# A nanobody against a Bacillota DUF4176 protein

The target is a DUF4176 domain-containing protein from Bacillota, possibly one domain of a longer chain. Its binding site combines strands bearing hydrophobic side chains with loops rich in polar and charged ones.

Target sequence: MAKQLLPNGSVVTLKGATKKLMTIGIEVEMEGDEKTYDYIAIPYPEGYIDSETMFLFMQEDIENVSFVGFVDAEMQVFRTALEETDENDAEKESDS

Starting nanobody: QVQLVESGGGLVQPGGRLRLSCAASGFDAILYSMQWYRQSPGTERELVAAISGMGVLTDYGDSVKGRFTISRDNAKTTVYLEMNSLKPEDTATYYCSAKLLYDRYWGRGTQVTVSS

Co-folded model of the target and the binder:
Amino acid sequence: MAKQLLPNGSVVTLKGATKKLMTIGIEVEMEGDEKTYDYIAIPYPEGYIDSETMFLFMQEDIENVSFVGFVDAEMQVFRTALEETDENDAEKESDS
Amino acid sequence: QVQLVESGGGLVQPGGRLRLSCAASGFDAILYSMQWYRQSPGTERELVAAISGMGVLTDYGDSVKGRFTISRDNAKTTVYLEMNSLKPEDTATYYCSAKLLYDRYWGRGTQVTVSS
Repeated sequence: MAKQLLPNGSVVTLKGATKKLMTIGIEVEMEGDEKTYDYIAIPYPEGYIDSETMFLFMQEDIENVSFVGFVDAEMQVFRTALEETDENDAEKESDS
Repeated sequence: QVQLVESGGGLVQPGGRLRLSCAASGFDAILYSMQWYRQSPGTERELVAAISGMGVLTDYGDSVKGRFTISRDNAKTTVYLEMNSLKPEDTATYYCSAKLLYDRYWGRGTQVTVSS
């Protein structure tokens, strides 16, 4: 089931932390990990520093949303595509 | 400011197992990448294993890949190093390190000795 995920460029804080992060990717898969993460983010306001300073997390990990990123028709097409991918993956899991 | 306390070192026989712990405390500790380094007398400190903030991405030094596993309990802000198939060459002081942005902190270290 697809979630209504925040658009890229959203600024959030995570449970247990106060540092702001900016989202830069959605439904992220890591090589060798079957889990899909809802977001990958970089520190705000610093931006990209290095690969050690990137954060993968789930929507449930978010404490506060300080800013919701840009949404237009192109983003809505992307959200629809994500929903279709999630449905196909669920069907594959069922058939196995 | 983050403080790091290692534990779990000791004496173990070749082929044995040991689990190191590093308890991290301080604001935003969950966001710090965490590393284990080790150093034998007369050598430079070398990276053993690393884990990202939030605990998703890991990396290992070539000499320990397949034998050691780094993991993280974000609820307790503790990082672990599971060491299996230990060899005399693994004898060293093991240091926990934490990094976020431009800040890096070190623990005091814990001794691991692999000997018959």

Numbering is sequential along each chain, rather than following an antibody scheme. Every structure and binding change here is a computed prediction, not an observation. Each mutant is made from, and compared with, the running best, initially the starting nanobody.

## CDR1 and its neighbours

The mutant p.Phe27Ile/p.Gly53Val gives a large predicted loss. Originally, binder Phe27 has no steady target contact and Gly53, in CDR2, only grazes target Phe55. The mutant cannot be placed reliably, so contacts do not reveal which mutation is responsible.

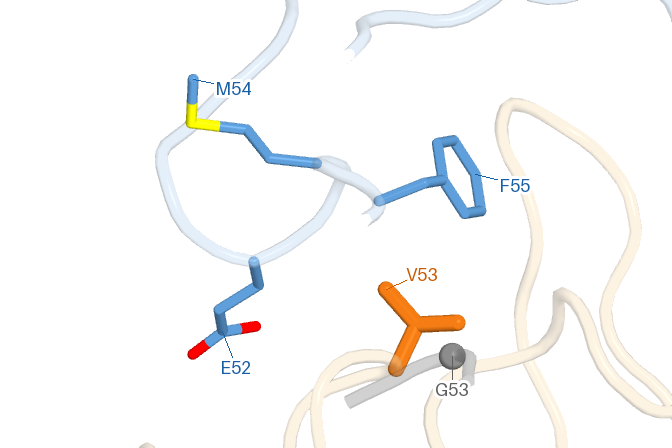
The p.Gly53Val site beside target Glu52, Met54 and Phe55, with the old side chain gray, the new one orange and target residues blue, as in all close-ups. These views use one predicted model apiece and draw its polar contacts as dashes; the description keeps to bonds found in a majority of the models.

With p.Leu31Phe, the nanobody is predicted to bind far worse. The ring keeps leucine's contacts with target Ala17, Lys19 and Phe55 and adds Leu21, while CDR3 gains contacts with target Ile49 and Glu52. However, binder Asp28 loses its hydrogen bonds to target Thr18 and Lys19, suggesting that the extra bulk displaces a polar anchor.

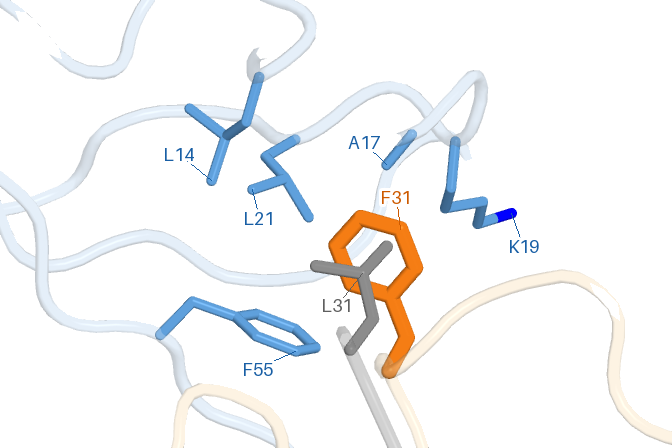
The p.Leu31Phe site with target Leu14, Ala17, Lys19, Leu21 and Phe55.

The mutation p.Asp28Phe also comes out far behind in the prediction. Binder Asp28 hydrogen-bonds to the Thr18 side chain and the backbone of Thr18 and Lys19 on the target. A phenyl ring cannot replace these bonds, which may explain why no dependable binding geometry emerges.

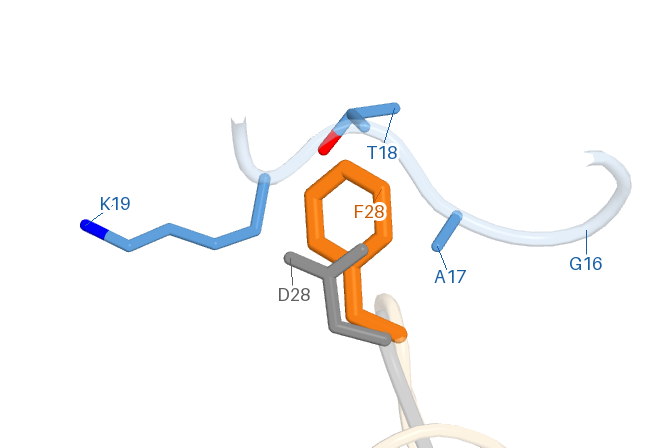
The p.Asp28Phe mutant laid onto the earlier design's pose, near target Gly16, Ala17, Thr18 and Lys19.

## Position 57 in CDR2

For p.Ser33Thr/p.Leu57Met, predicted binding is essentially unchanged, and the starting design stays. Binder residue 33 brushes target Glu52 either way. Methionine keeps Leu57's contact with target Met30 but not with Leu56, while binder Ile30 gains contacts with target Gly16 and Ala17, perhaps compensating.

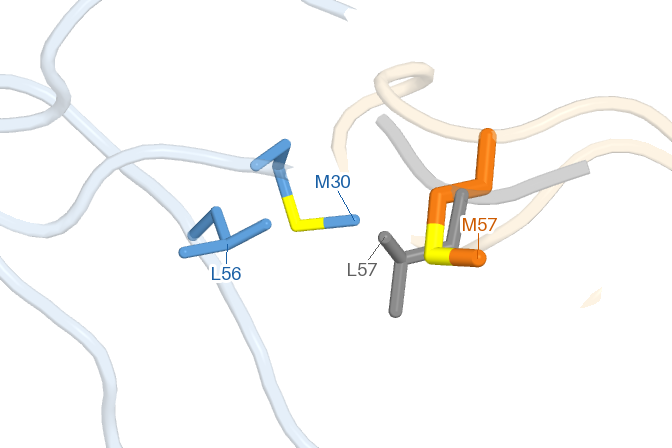
The p.Leu57Met site with target Met30 and Leu56.

The mutant p.Leu57Asn brings a predicted loss. Where binder Leu57 rests against target Met30 and Leu56, asparagine hardly reaches Met30. A short polar amide seems poorly suited to this hydrophobic patch.

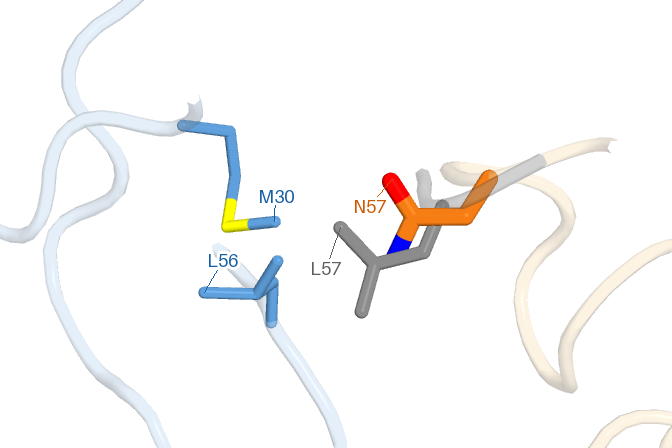
The p.Leu57Asn site with target Met30 and Leu56.

## CDR1 at the Thr18 loop

The mutant p.Asp28Glu/p.Tyr32Ala comes out ahead in the prediction and becomes the running best. Binder Glu28 keeps the hydrogen bonds to target Thr18 and lies against Ala17 and Thr18, giving up Lys19. Residue 32 has no steady contact before or after. Binder Ile30 now meets target Leu14 and Ala17, and Ser33 bonds to the target's Glu52 backbone, although binder Met54 leaves target Phe55. A longer acid and a smaller neighbour may let CDR1 settle differently, but their contributions cannot be separated.

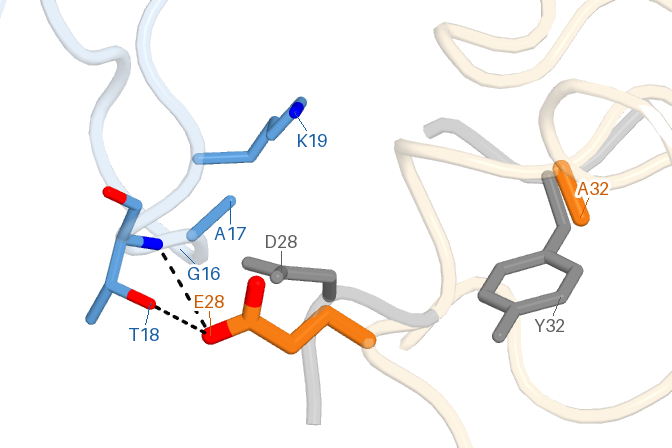
The p.Asp28Glu/p.Tyr32Ala mutations, with target Gly16, Ala17, Thr18 and Lys19.

## CDR3 and the flanking contacts

A large predicted loss follows p.Leu57Phe/p.Tyr102Gln. Binder Phe57 retains leucine's contacts with target Met30 and Leu56. In CDR3, Tyr102 lies against target Glu46 and Ile49, whereas glutamine only skims Ile49, and binder Leu101 loses target Lys19. This points toward the missing tyrosine ring without clearing Phe57.

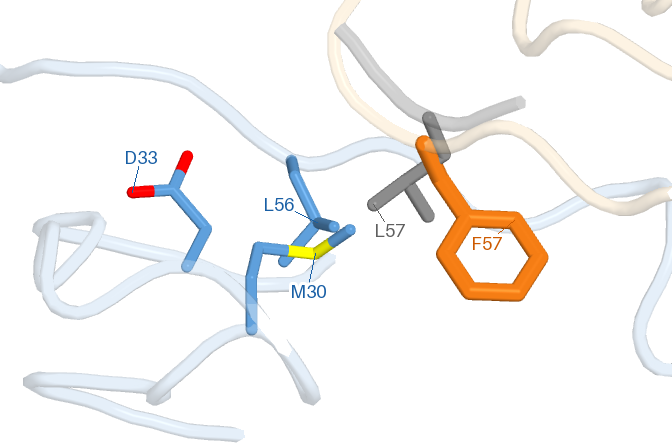
The p.Leu57Phe site with target Met30, Asp33 and Leu56.

The mutant p.Glu28Asp/p.Tyr102Gly is predicted to bind far worse, and its placement is uncertain. It shortens the acid at target Thr18 and removes the ring covering target Glu46 and Ile49. Since Asp28 serves in the starting design, Gly102 is the likelier cause, though neither is tested alone here.

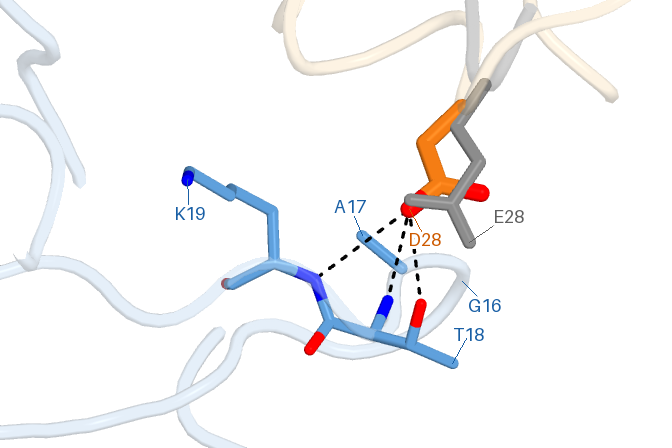
The p.Glu28Asp site with target Gly16, Ala17, Thr18 and Lys19.

In the prediction, p.Leu31Val/p.Tyr102His falls far behind. Shortening binder Leu31 forfeits target Ala17 and Phe55, leaving Lys19, while His102 keeps target Ile49 but not Glu46. Binder Leu101 loses target Lys19, although Glu28 gains a bond to its backbone. Both smaller side chains appear to underfill their sites.

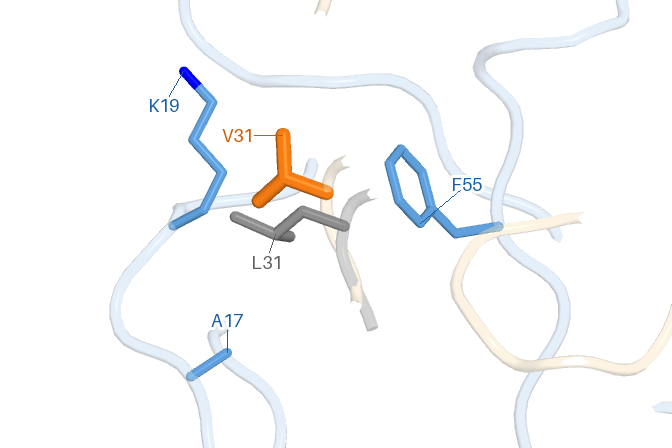
The p.Leu31Val site with target Ala17, Lys19 and Phe55.

The mutant p.Glu28Asn/p.Leu101Ala likewise gives a large predicted loss, with no trustworthy arrangement of the complex. It removes the charge facing target Thr18 and trims a leucine that spans target Lys19, Pro43, Glu46 and Ile49. Either could be costly.

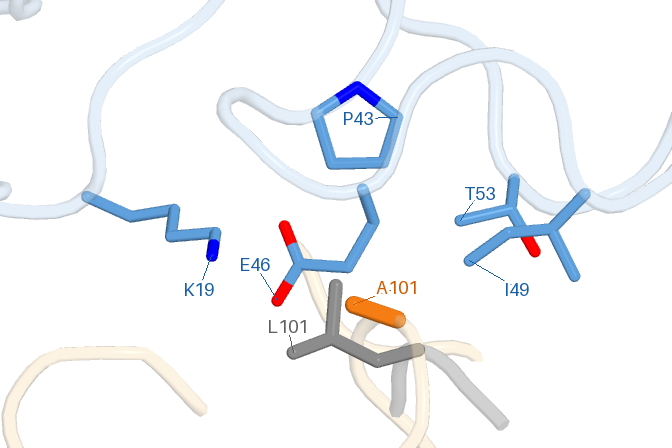
The p.Leu101Ala site with target Lys19, Pro43, Glu46, Ile49 and Thr53.

With p.Met54Phe/p.Tyr102Leu, the design is predicted to bind worse. Binder Phe54 keeps methionine's contact with target Leu14 and adds Phe57 and Asp61, and Glu28 bonds to the target's Lys19 backbone. Yet binder Leu102 holds only target Ile49, losing Glu46, and Ile30 leaves target Leu14. The added contacts apparently fail to offset these losses.

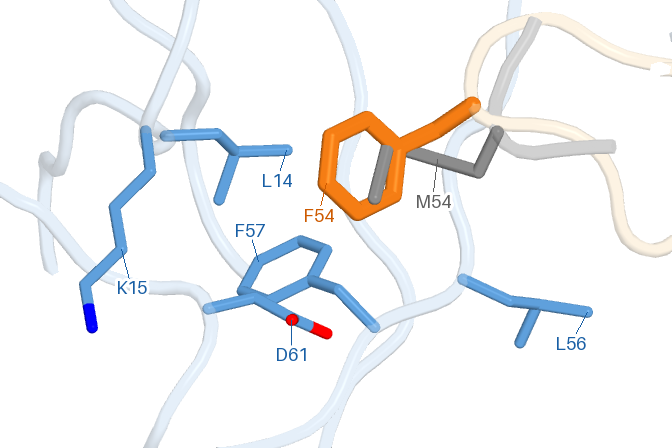
The p.Met54Phe site with target Leu14, Lys15, Leu56, Phe57 and Asp61.

The mutant p.Leu57Lys/p.Arg104Lys comes out behind in the prediction. Binder Lys57 loses target Leu56 and scarcely meets Met30. Lys104 keeps arginine's charge but not its salt bridge to target Glu52, and binder Ser33 loses its bond to that residue's backbone. Arginine's reach and forked tip may matter beyond charge.

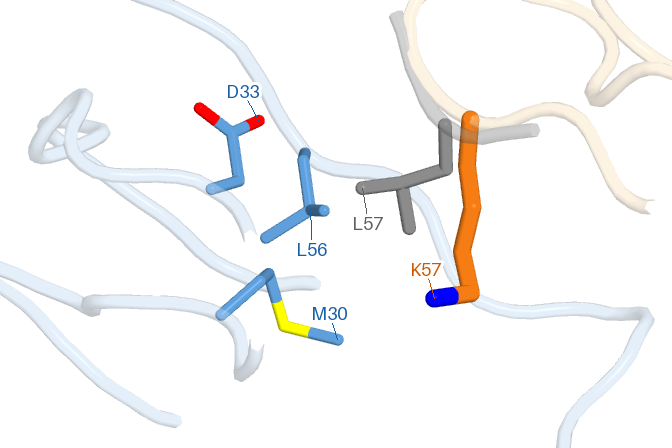
The p.Leu57Lys site with target Met30, Asp33 and Leu56.

For p.Leu31Lys/p.Arg104Ser, the predicted loss is large and the binding geometry unresolved. A positive charge replaces the leucine beside target Ala17, Lys19 and Phe55, and serine cannot form a salt bridge with target Glu52. Both are plausible penalties.

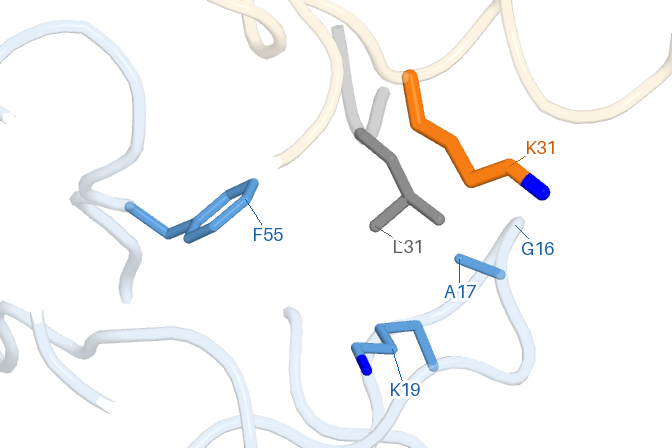
The p.Leu31Lys site laid onto the earlier design's pose, near target Gly16, Ala17, Lys19 and Phe55.

## CDR2 along the Phe55 strand

The mutant p.Gly53Pro/p.Val56Asn yields a predicted gain and becomes the running best. Binder Gly53 has no steady contact, but proline sits against target Phe55. Asn56 keeps valine's contact with target Tyr37 and adds a hydrogen bond to the target's Leu56 backbone. Proline may also stiffen the loop, though neither mutation can be credited alone.

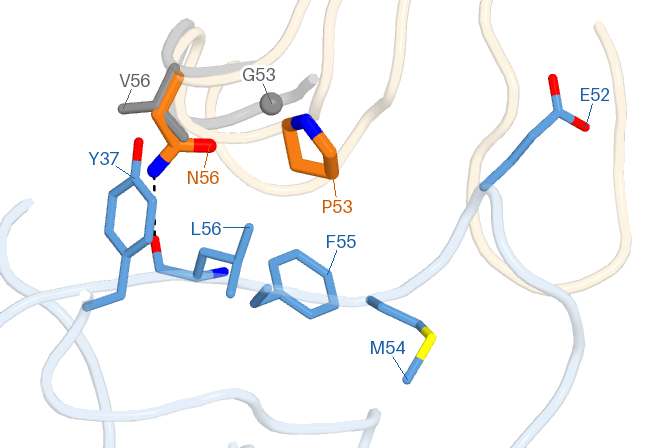
The p.Gly53Pro/p.Val56Asn mutations, with target Tyr37, Glu52, Met54, Phe55 and Leu56.

## Around Lys19 and Glu52

With p.Leu100Tyr, the nanobody is predicted to bind better, and this mutant becomes the running best. Binder Leu100 has no steady contact, and tyrosine merely brushes target Lys19. Binder Glu28 gains a bond to the Lys19 backbone, while Ile30 loses target Leu14 and Ala17. That bond also appears in losing mutants, so the contacts do not readily explain the gain.

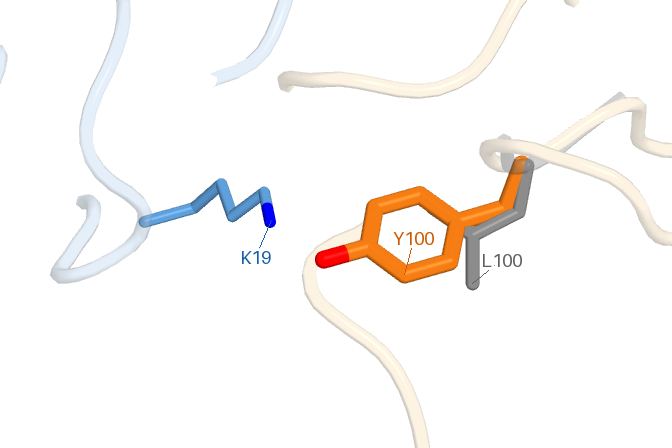
The p.Leu100Tyr site with target Lys19.

The mutant p.Glu28Met/p.Gln35Lys comes out far behind in the prediction. Binder Met28 makes no steady contact, losing glutamate's hydrogen bonds to target Thr18 and Lys19. Binder Lys35 turns a hydrogen bond with target Glu52 into a salt bridge, and new contacts form with target Gly16, Tyr37 and Glu52. These seemingly cannot replace the lost anchor.

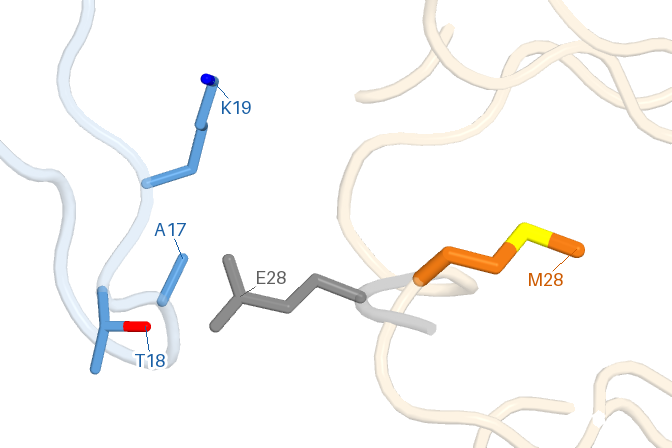
The p.Glu28Met site with target Ala17, Thr18 and Lys19.

## The whole interface

The best design carries p.Asp28Glu/p.Tyr32Ala/p.Gly53Pro/p.Val56Asn/p.Leu100Tyr. It has a confidently modelled interface and is predicted to bind far better than the start.

Final nanobody: QVQLVESGGGLVQPGGRLRLSCAASGFEAILASMQWYRQSPGTERELVAAISPMGNLTDYGDSVKGRFTISRDNAKTTVYLEMNSLKPEDTATYYCSAKYLYDRYWGRGTQVTVSS

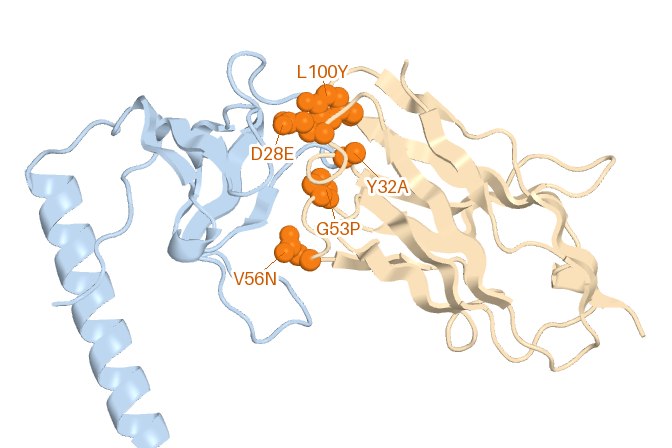
The final complex, with the target pale blue, the binder pale orange and side chains that differ from the start as orange spheres.

The predictions favor an acid at binder position 28, hydrogen-bonded to the target's Thr18–Lys19 loop, with Leu31 fitted against target Ala17, Lys19 and Phe55. In CDR2 they favor Pro53 on target Phe55 together with Asn56 beside target Tyr37 and Leu56, plus nonpolar side chains at 54 and 57 for target Leu14 and Met30.

In CDR3, they favor Tyr100 and keeping Leu101 and Tyr102 over the target's Pro43–Ile49 stretch. The target's acidic Asp50 and Glu52 pair with binder Lys99 and Arg104 respectively, and binder Gln35 also bonds to Glu52.

The clearest things to avoid are phenylalanine at binder position 28 or 31 and asparagine at 57. Replacing Tyr102 or Arg104 also looks unfavorable, although that evidence comes only from paired mutations.